# Substitutions in an antibody Fv directed at a monooxygenase family protein

The target was an antibiotic biosynthesis monooxygenase family protein from Desulfobacteraceae. Its site was a mostly helical surface of charged, polar and hydrophobic side chains.

Target sequence: MPVKVVIKRKFKNPDIPKISQMLVQARTNAMHEQGYISSETLRGCENPNEIVVLSMWEEKKDWDNFKDCSTRRELEAVFAEMLEAPAEAVVYRMGMGAP

Starting Fv: VH: EVQLVESGGGLIQPGGSLRLSCAASGLKVQAYDYSWVRQAPGKGLEWVSVIYVDGSTDYADSVKGRFTISRDNSKNTLYLQMNSLRAEDTAVYYCARHFIPLISWGQGTLVTVSS VL: DIQMTQSPSSLSASVGDRVTITCQASQDISDYLNWYQQKPGKAPKLLIYDATRLKTGVPSRFSGSGSGTDFTFTISSLQPEDIATYYCQQSLDSPLTFGQGTRLEIK

A model of the two together, with the target as the first chain:
């Protein structure tokens, strides 16, 4: 069953070109992984330092595999140096009903 | 983890050709930009070429028209085709993965161009 | 092309000393400036990116500062394992030019 992953990041001093480049790299890494469907990047209207990435995966296990891979860990370490607090990631199932 | 391993260096006469390989592991080669950087014996670092994720390339003026950077995604490998080699091309050649700066480097492969 | 000029070309210092290396760009490169360490016989290793950001796992005695055209790399307390050649490199525009390097030795 598809899942949607919501990642919220609040940056200390956003350098939008550099953050954009890093987010593009994050998407490029993800799009070559098993089960990747799509992603989109949102910037806070009230707080432009807040950036949210929504990604969609065919199954939760596909996200779980990518979440812990070495290239994602490498990228998350670079993000961590730029963040006010650790990134928040929450996984949601698609839909409301039982089969 | 992430590793880059160069190979294909050796001794070649002026005017000859070599193809260097950079085998990547721990990542998908198509997900990053890559550069070749060389270092002549006892000298500093000189950028040679880049290949971007979108497949576009660029070269230092000293190698334009003679060197071609490429990648083969199915083999997870980058290449540097070097033609019309000159003595001044003698160097250790490194491949390096970009993430903004050159973050991961291979161990280097020596190319010696000499009669 | 953007030229990068490092100073000094070589220096010798004692364990525990504060070491400073400078790098000057021929035009404004904002903070697109990186510092690499290369030990004899080894590939270069990234220490600092975007002028001031320490790569994960690099000891905190290393630091960088500056923006625009003038940049500084500092080792706050020199250790024996810091013997190396250090390079600055601009990453604003192709060709991605390096400084000529600074060879650091221990007295």
């Amino acid at each position: 069953m598809p899942v949607k992953v919501v990642i919220k990041r609040k940056f200390k001093n956003p350098d939008i070109p550099k953050i954009s480049q890093m987010l593009v790299q994050a998407r490029t890494n993800a799009m070559h992984e098993q089960g990747y469907i799509s992603s989109e990047t949102l910037r806070g209207c009230e707080n432009p330092n807040e950036i949210v990435v929504l990604s969609m995966w065919e199954e939760k296990k596909d996200w779980d595999n990518f979440k812990d891979c070495s290239t994602r860990r490498e990228l998350e370490a670079v993000f961590a140096e730029m963040l006010e607090a650790p990134a928040e990631a929450v996984v949601y199932r698609m839909g409301m009903g039982a089969p | 983890e992430v590793q880059l391993v160069e190979s294909g260096g050796g001794l070649i006469q002026p005017g000859g050709s070599l193809r260097l390989s950079c085998a990547a592991s721990g990542l998908k080669v198509q997900a990053y930009d890559y550069s070749w950087v060389r270092q002549a014996p006892g000298k500093g670092l000189e950028w040679v070429s880049v290949i971007y994720v979108d497949g576009s390339t660029d070269y230092a003026d000293s190698v334009k028209g003679r060197f071609t950077i490429s990648r083969d995604n199915s083999k997870n490998t980058l290449y540097l085709q070097m033609n019309s080699l000159r003595a001044e091309d003698t160097a250790v050649y490194y491949c390096a993965r970009h993430f903004i700066p050159l973050i991961s480097w291979g161990q280097g492969t020596l190319v010696t161009v000499s009669s | 092309d953007i030229q990068m000029t490092q100073s000094p070309s070589s220096l010798s210092a004692s364990v525990g000393d504060r070491v400073t290396i400078t790098c000057q760009a021929s035009q404004d490169i904002s903070d697109y400036l990186n510092w690499y360490q290369q030990k004899p016989g080894k590939a270069p290793k990234l220490l600092i990116y975007d002028a001031t950001r320490l790569k994960t796992g690099v000891p905190s005695r290393f630091s960088g500062s500056g923006s625009g055209t003038d940049f500084t790399f500092t080792i706050s307390s020199l250790q024996p394992e810091d013997i190396a050649t250090y390079y600055c490199q601009q990453s604003l525009d192709s060709p991605l030019t390096f400084g000529q390097g600074t060879r650091l030795e221990i007295k």

Binder residues are marked HC (heavy chain) or LC (light chain) and numbered sequentially along each chain, not by an antibody scheme. All structures and outcomes were computed predictions, untested by experiment. Each candidate was built from and compared with the template, the best design so far.

## 1. HC Val53Leu

Following HC Val53Leu, predicted binding was essentially unaltered. Valine and leucine at this CDR-H2 position both rested against target Thr28, while HC Ile100 lost its contact with target Gln21. The longer side chain found no new partner, and the template was kept.

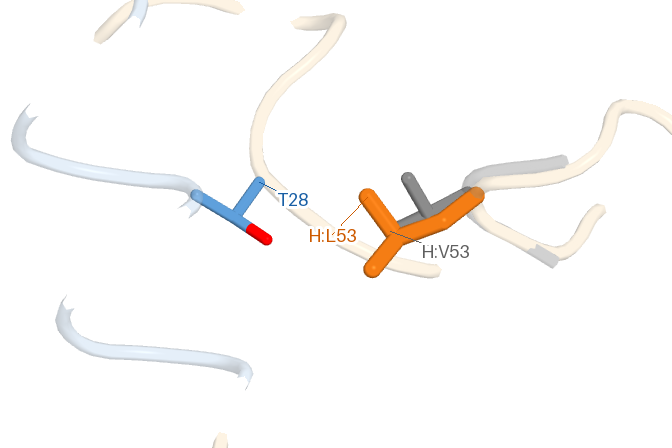
HC Val53Leu beside target Thr28, with the old side chain gray, the new one orange and the target blue. These views use one predicted model apiece and draw its polar contacts as dashes; some don't hold up in repeat predictions, and the text doesn't count them.

## 2. HC Pro101Ala

The change HC Pro101Ala made the modelled hold on the target far tighter, and this candidate became the template. Neither residue at this CDR-H3 position made steady contact with the target. Elsewhere, HC Leu27 gained contact with target Thr71 and HC Ile103 with target Glu74, while HC Ile100 left target Gln21. Removing proline's backbone constraint may have let the loop settle more favorably.

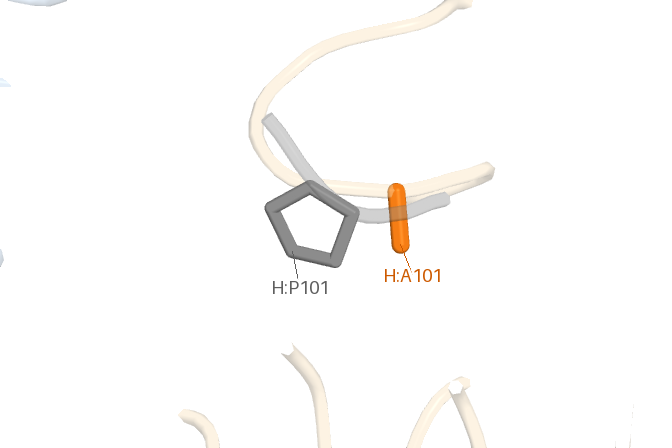
HC Pro101Ala, with no target residue near enough to be drawn.

## 3. HC Arg97Ser

What HC Arg97Ser produced was far weaker predicted binding. The CDR-H3 arginine had formed a salt bridge with target Glu74, which a short, neutral serine could not reproduce. The rejected candidate could not be placed reliably on the target, suggesting that this charge pair anchored the loop.

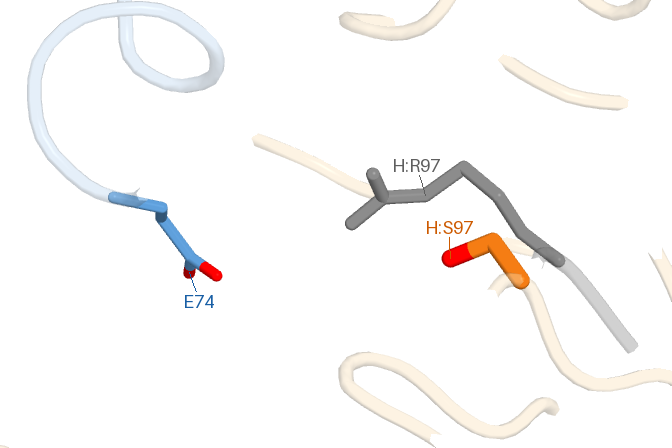
HC Arg97Ser beside target Glu74.

## 4. HC Leu27Ser + HC Arg97Ala + HC Ile100Phe

Against the template, HC Leu27Ser + HC Arg97Ala + HC Ile100Phe lost heavily on predicted binding and was discarded. The original residues had contacted target Thr71, Glu74 and Val78, respectively, and no dependable binding mode remained. Given candidate 3, losing the arginine's salt bridge may have sufficed, although the other substitutions could have contributed.

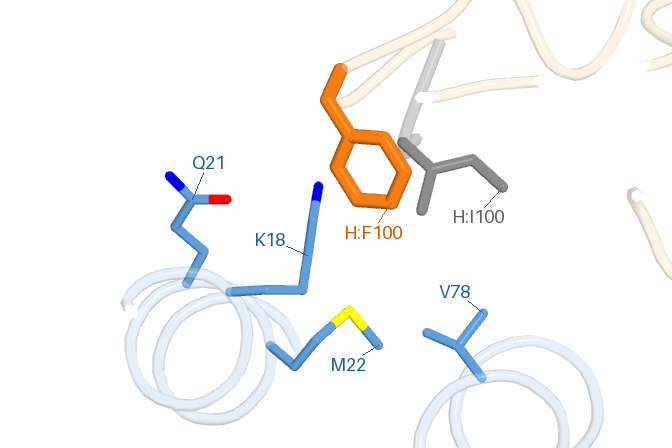
HC Ile100Phe laid onto the earlier design's pose, with target Lys18, Gln21, Met22 and Val78.

## 5. HC Tyr32Arg

When introduced into the template, HC Tyr32Arg severely impaired predicted binding and was not kept. The CDR-H1 tyrosine had lain against target Gln25, Asn29 and Thr71 and hydrogen-bonded to Asn29. With arginine, the binder's position became uncertain. A flexible, charged side chain was probably a poor replacement for a flat ring bearing a hydroxyl.

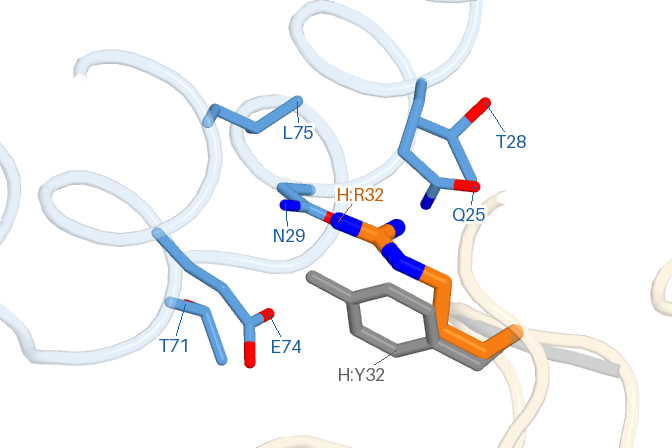
HC Tyr32Arg laid onto the earlier design's pose, with target residues including Gln25, Asn29 and Thr71.

## 6. LC Arg53Tyr

Following LC Arg53Tyr, computed binding was reduced. The CDR-L2 arginine had formed a salt bridge with target Glu81, whereas tyrosine found no steady partner. This acidic spot appeared to favor a positive charge over an aromatic ring, and arginine stayed.

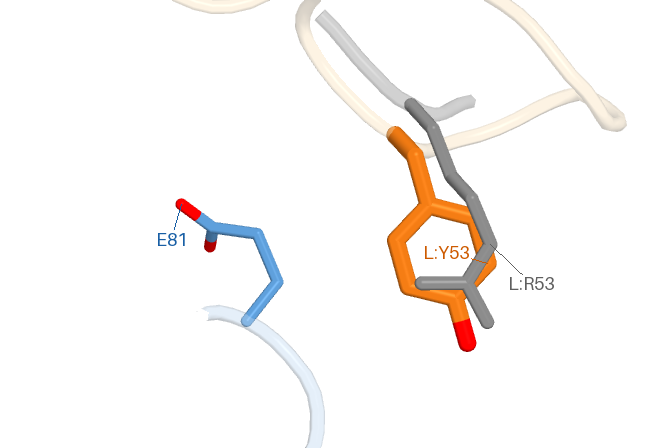
LC Arg53Tyr beside target Glu81.

## 7. HC Ile100Val

The change HC Ile100Val left the modelled hold about as tight as before. The smaller CDR-H3 side chain still reached target Val78, although HC Ile103 lost its packing against target Glu74. Either branched hydrophobic residue seemed adequate, and the template was unchanged.

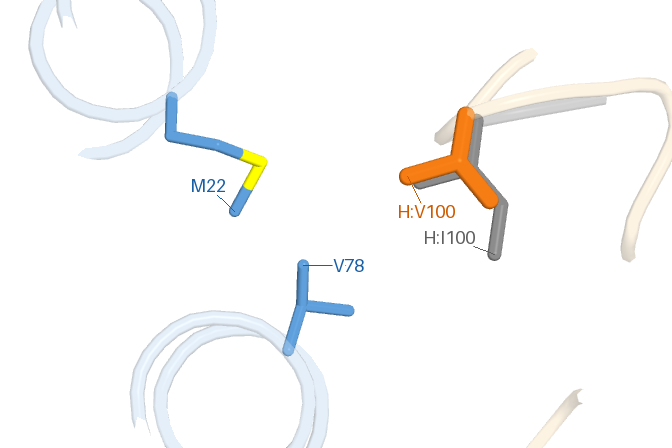
HC Ile100Val with target Met22 and Val78.

## 8. HC Leu27Thr + HC Phe99Val + LC Arg53Lys

What HC Leu27Thr + HC Phe99Val + LC Arg53Lys produced was much weaker predicted binding, and the set was dropped. HC Phe99 in CDR-H3 had nestled among target Met22, Gln25, Glu74, Leu75 and Val78, while HC Leu27 met target Thr71 and LC Arg53 paired with target Glu81. No well-defined complex emerged afterward. Valine may have underfilled the ring's space, but its effect was not isolated.

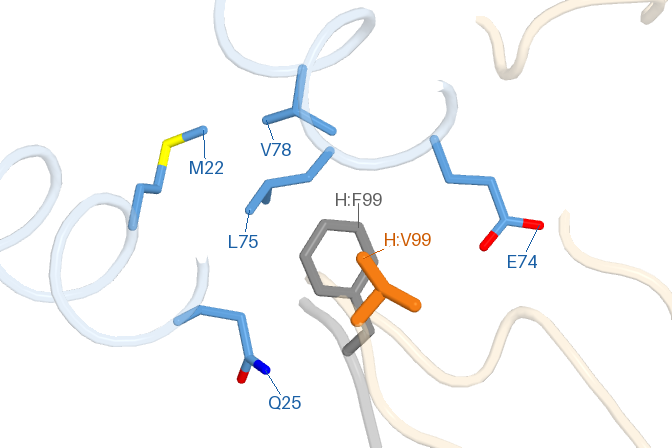
HC Phe99Val with target Met22, Gln25, Glu74, Leu75 and Val78.

## 9. HC Ala31Asn

Against the template, HC Ala31Asn won on predicted binding and was carried forward. This CDR-H1 position kept its backbone hydrogen bond to target Gln25, and asparagine added packing against target Thr28 and Asn29 and a hydrogen bond to target His32. HC Lys28 also gained a salt bridge with target Glu33. The amide probably suited this polar patch because it could reach farther than a methyl group and form hydrogen bonds.

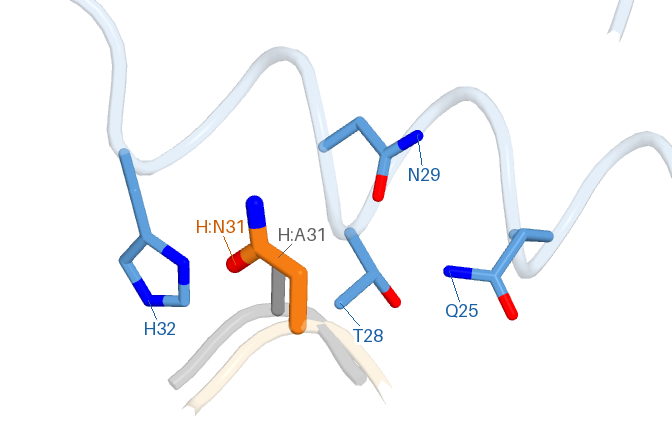
HC Ala31Asn with target Gln25, Thr28, Asn29 and His32.

## 10. HC Gly26Lys + HC Leu27Glu + HC Phe99Tyr

When introduced together, HC Gly26Lys + HC Leu27Glu + HC Phe99Tyr greatly impaired modelled binding, so the template stood. In CDR-H1, HC Gly26 had only grazed target Ser70 and Thr71, and HC Leu27 only the latter, whereas HC Phe99 had been extensively packed. The candidate had no reliable placement. A hydroxyl in the ring's largely hydrophobic surroundings may have been costly, as may the new charges.

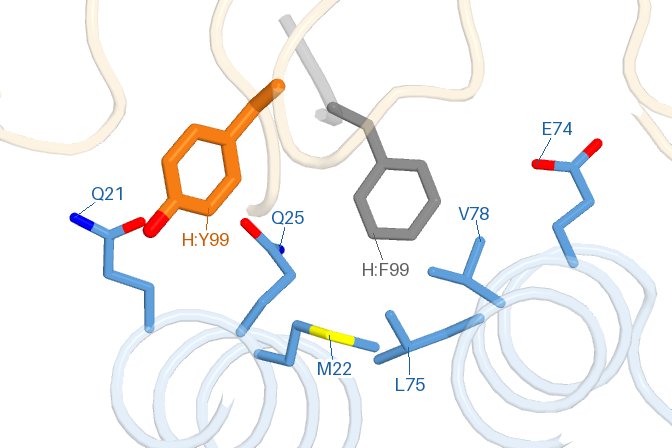
HC Phe99Tyr with target Gln21, Met22, Gln25, Glu74, Leu75 and Val78.

## 11. HC Gly26Phe + HC Ile103Pro + LC Tyr49Phe

Following HC Gly26Phe + HC Ile103Pro + LC Tyr49Phe, predicted binding was about the same, and the template was retained. Both HC positions remained marginal contacts, while framework LC Phe49 packed against target Val78, which tyrosine had only brushed. LC Tyr32 gained contact with target Lys18, and LC Arg53 hydrogen-bonded to the backbone of target Val78. These gains may have been offset as LC Asp31 approached the like-charged target Asp15 and HC Phe99 lost contact with target Met22.

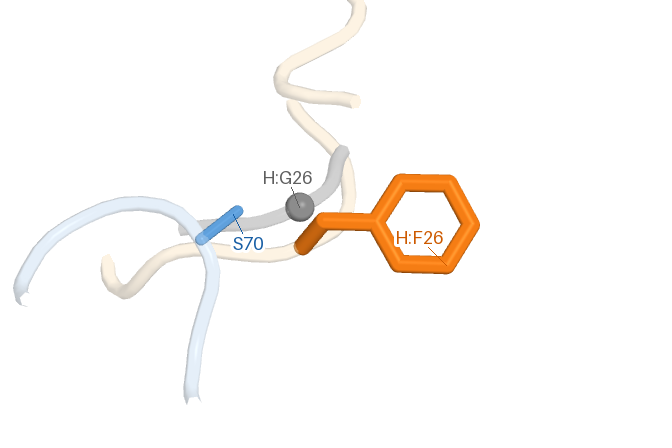
HC Gly26Phe beside target Ser70.

## 12. HC Ile103Pro

The change HC Ile103Pro made the computed hold neither clearly tighter nor looser and was not adopted. Proline, like isoleucine, only skimmed target Glu74. HC Ile100 gained contact with target Met22 and LC Tyr49 hydrogen-bonded to target Glu81, but LC Asp31 again neared target Asp15. This end of CDR-H3 apparently tolerated a constrained backbone.

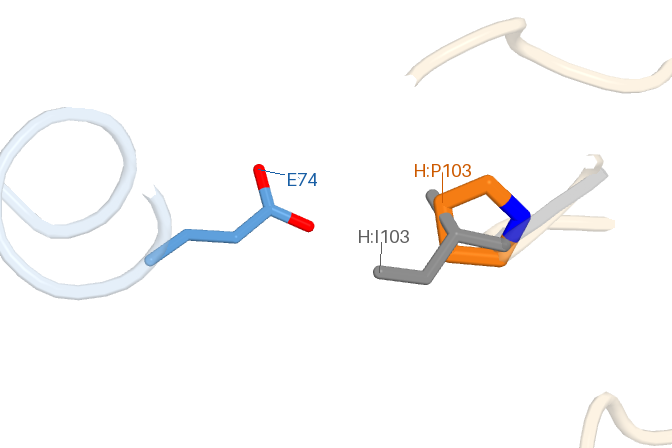
HC Ile103Pro beside target Glu74.

## 13. HC Asp33Asn

What HC Asp33Asn produced was essentially unaltered predicted binding, leaving the template in place. Neither CDR-H1 residue engaged the target steadily, which may explain why removing the charge mattered little. A new hydrogen bond between LC Tyr49 and target Glu81 brought no evident benefit.

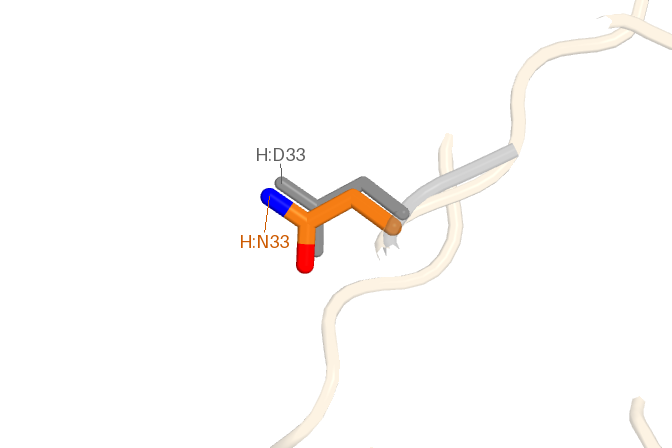
HC Asp33Asn, with no target residue close enough to appear.

## 14. HC Val53Tyr + HC Phe99Tyr + LC Leu54Met

Against the template, HC Val53Tyr + HC Phe99Tyr + LC Leu54Met lost by a wide margin on predicted binding and was rejected. HC Val53 and LC Leu54 had made only glancing contact with target Thr28 and Glu81, respectively, and the new complex was poorly defined. Sharing HC Phe99Tyr with candidate 10 made the added hydroxyl in that well-packed position a plausible cause, though it was never tested alone.

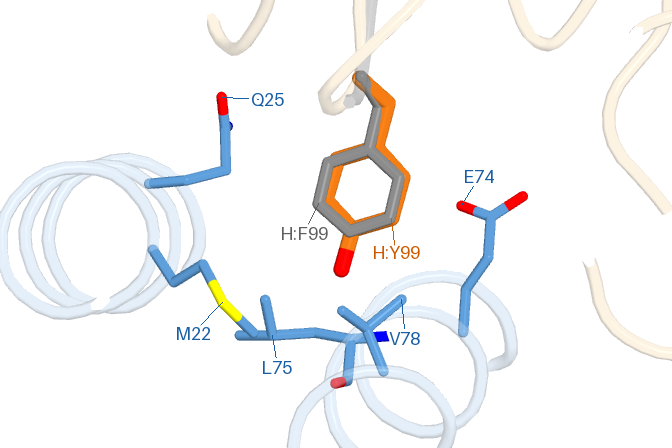
HC Phe99Tyr with target Met22, Gln25, Glu74, Leu75 and Val78.

## 15. HC Gly26Ala + HC Tyr32Phe + LC Asp50Asn

When introduced together, HC Gly26Ala + HC Tyr32Phe + LC Asp50Asn sharply impaired predicted binding, and the set was discarded. HC Phe32 still lay against target Gln25 and Thr71 but lost both packing and hydrogen bonding with target Asn29. LC Asn50 in CDR-L2 still touched target Lys18 but lacked aspartate's salt bridge. Either polar loss could have been responsible.

New contacts did not compensate: a backbone hydrogen bond from HC Ala26 to target Ser70, HC Ile100 packing against target Met22, and a hydrogen bond from LC Tyr49 to target Glu81.

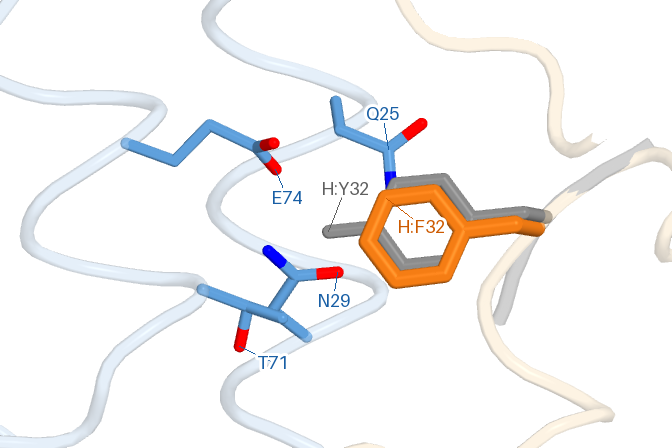
HC Tyr32Phe with target Gln25, Asn29, Thr71 and Glu74.

## 16. HC Gly26Phe + HC Leu27Ala + HC Ile103Pro

Following HC Gly26Phe + HC Leu27Ala + HC Ile103Pro, predicted binding was enhanced, and the candidate became the template. The substituted positions stayed at the fringe of the interface, near target Ser70, Thr71 and Glu74. HC Lys28 exchanged packing against target His32 for a hydrogen bond to its backbone, LC Tyr32 gained contact with target Lys18, and HC Asn31 lost contact with target Asn29.

These shifts did not clearly explain the gain. The ties in candidates 11 and 12 suggested a role for HC Leu27Ala, but no candidate isolated it.

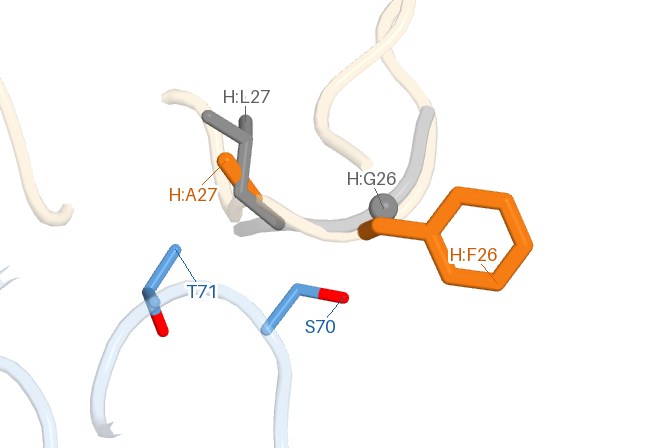
HC Gly26Phe + HC Leu27Ala with target Ser70 and Thr71.

## Final design and target preferences

Candidate 16 was the best overall, with far stronger predicted binding than the start. It carried HC Gly26Phe + HC Leu27Ala + HC Ala31Asn + HC Pro101Ala + HC Ile103Pro.

Final Fv: VH: EVQLVESGGGLIQPGGSLRLSCAASFAKVQNYDYSWVRQAPGKGLEWVSVIYVDGSTDYADSVKGRFTISRDNSKNTLYLQMNSLRAEDTAVYYCARHFIALPSWGQGTLVTVSS VL: DIQMTQSPSSLSASVGDRVTITCQASQDISDYLNWYQQKPGKAPKLLIYDATRLKTGVPSRFSGSGSGTDFTFTISSLQPEDIATYYCQQSLDSPLTFGQGTRLEIK

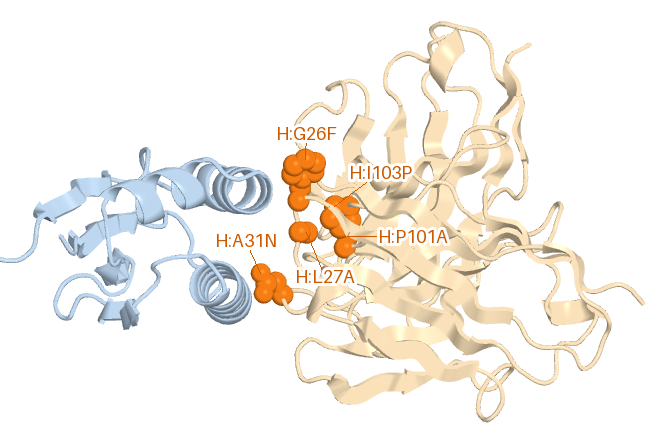
The final complex, with the target pale blue, the binder pale orange and side chains differing from the start as orange spheres.

The predictions favored a hydrophobic center, with HC Phe99 against target Leu75 and Val78 and a branched aliphatic residue at HC position 100. Beside it, they favored hydrogen-bonding side chains: HC Tyr32 for target Asn29 and HC Asn31 for target His32. Complementary charges completed the interface, pairing HC Arg97 with target Glu74, LC Arg53 with target Glu81 and, on less direct evidence, LC Asp50 with target Lys18 and HC Lys28 with target Glu33. Alanine was strongly preferred to proline at HC position 101, despite making no steady contact.

The predictions argued against removing either arginine's charge or replacing HC Tyr32, and every combination that altered HC Phe99 fared poorly. Conservative substitutions at HC positions 33, 53 and 100 were tolerated but brought no predicted gain.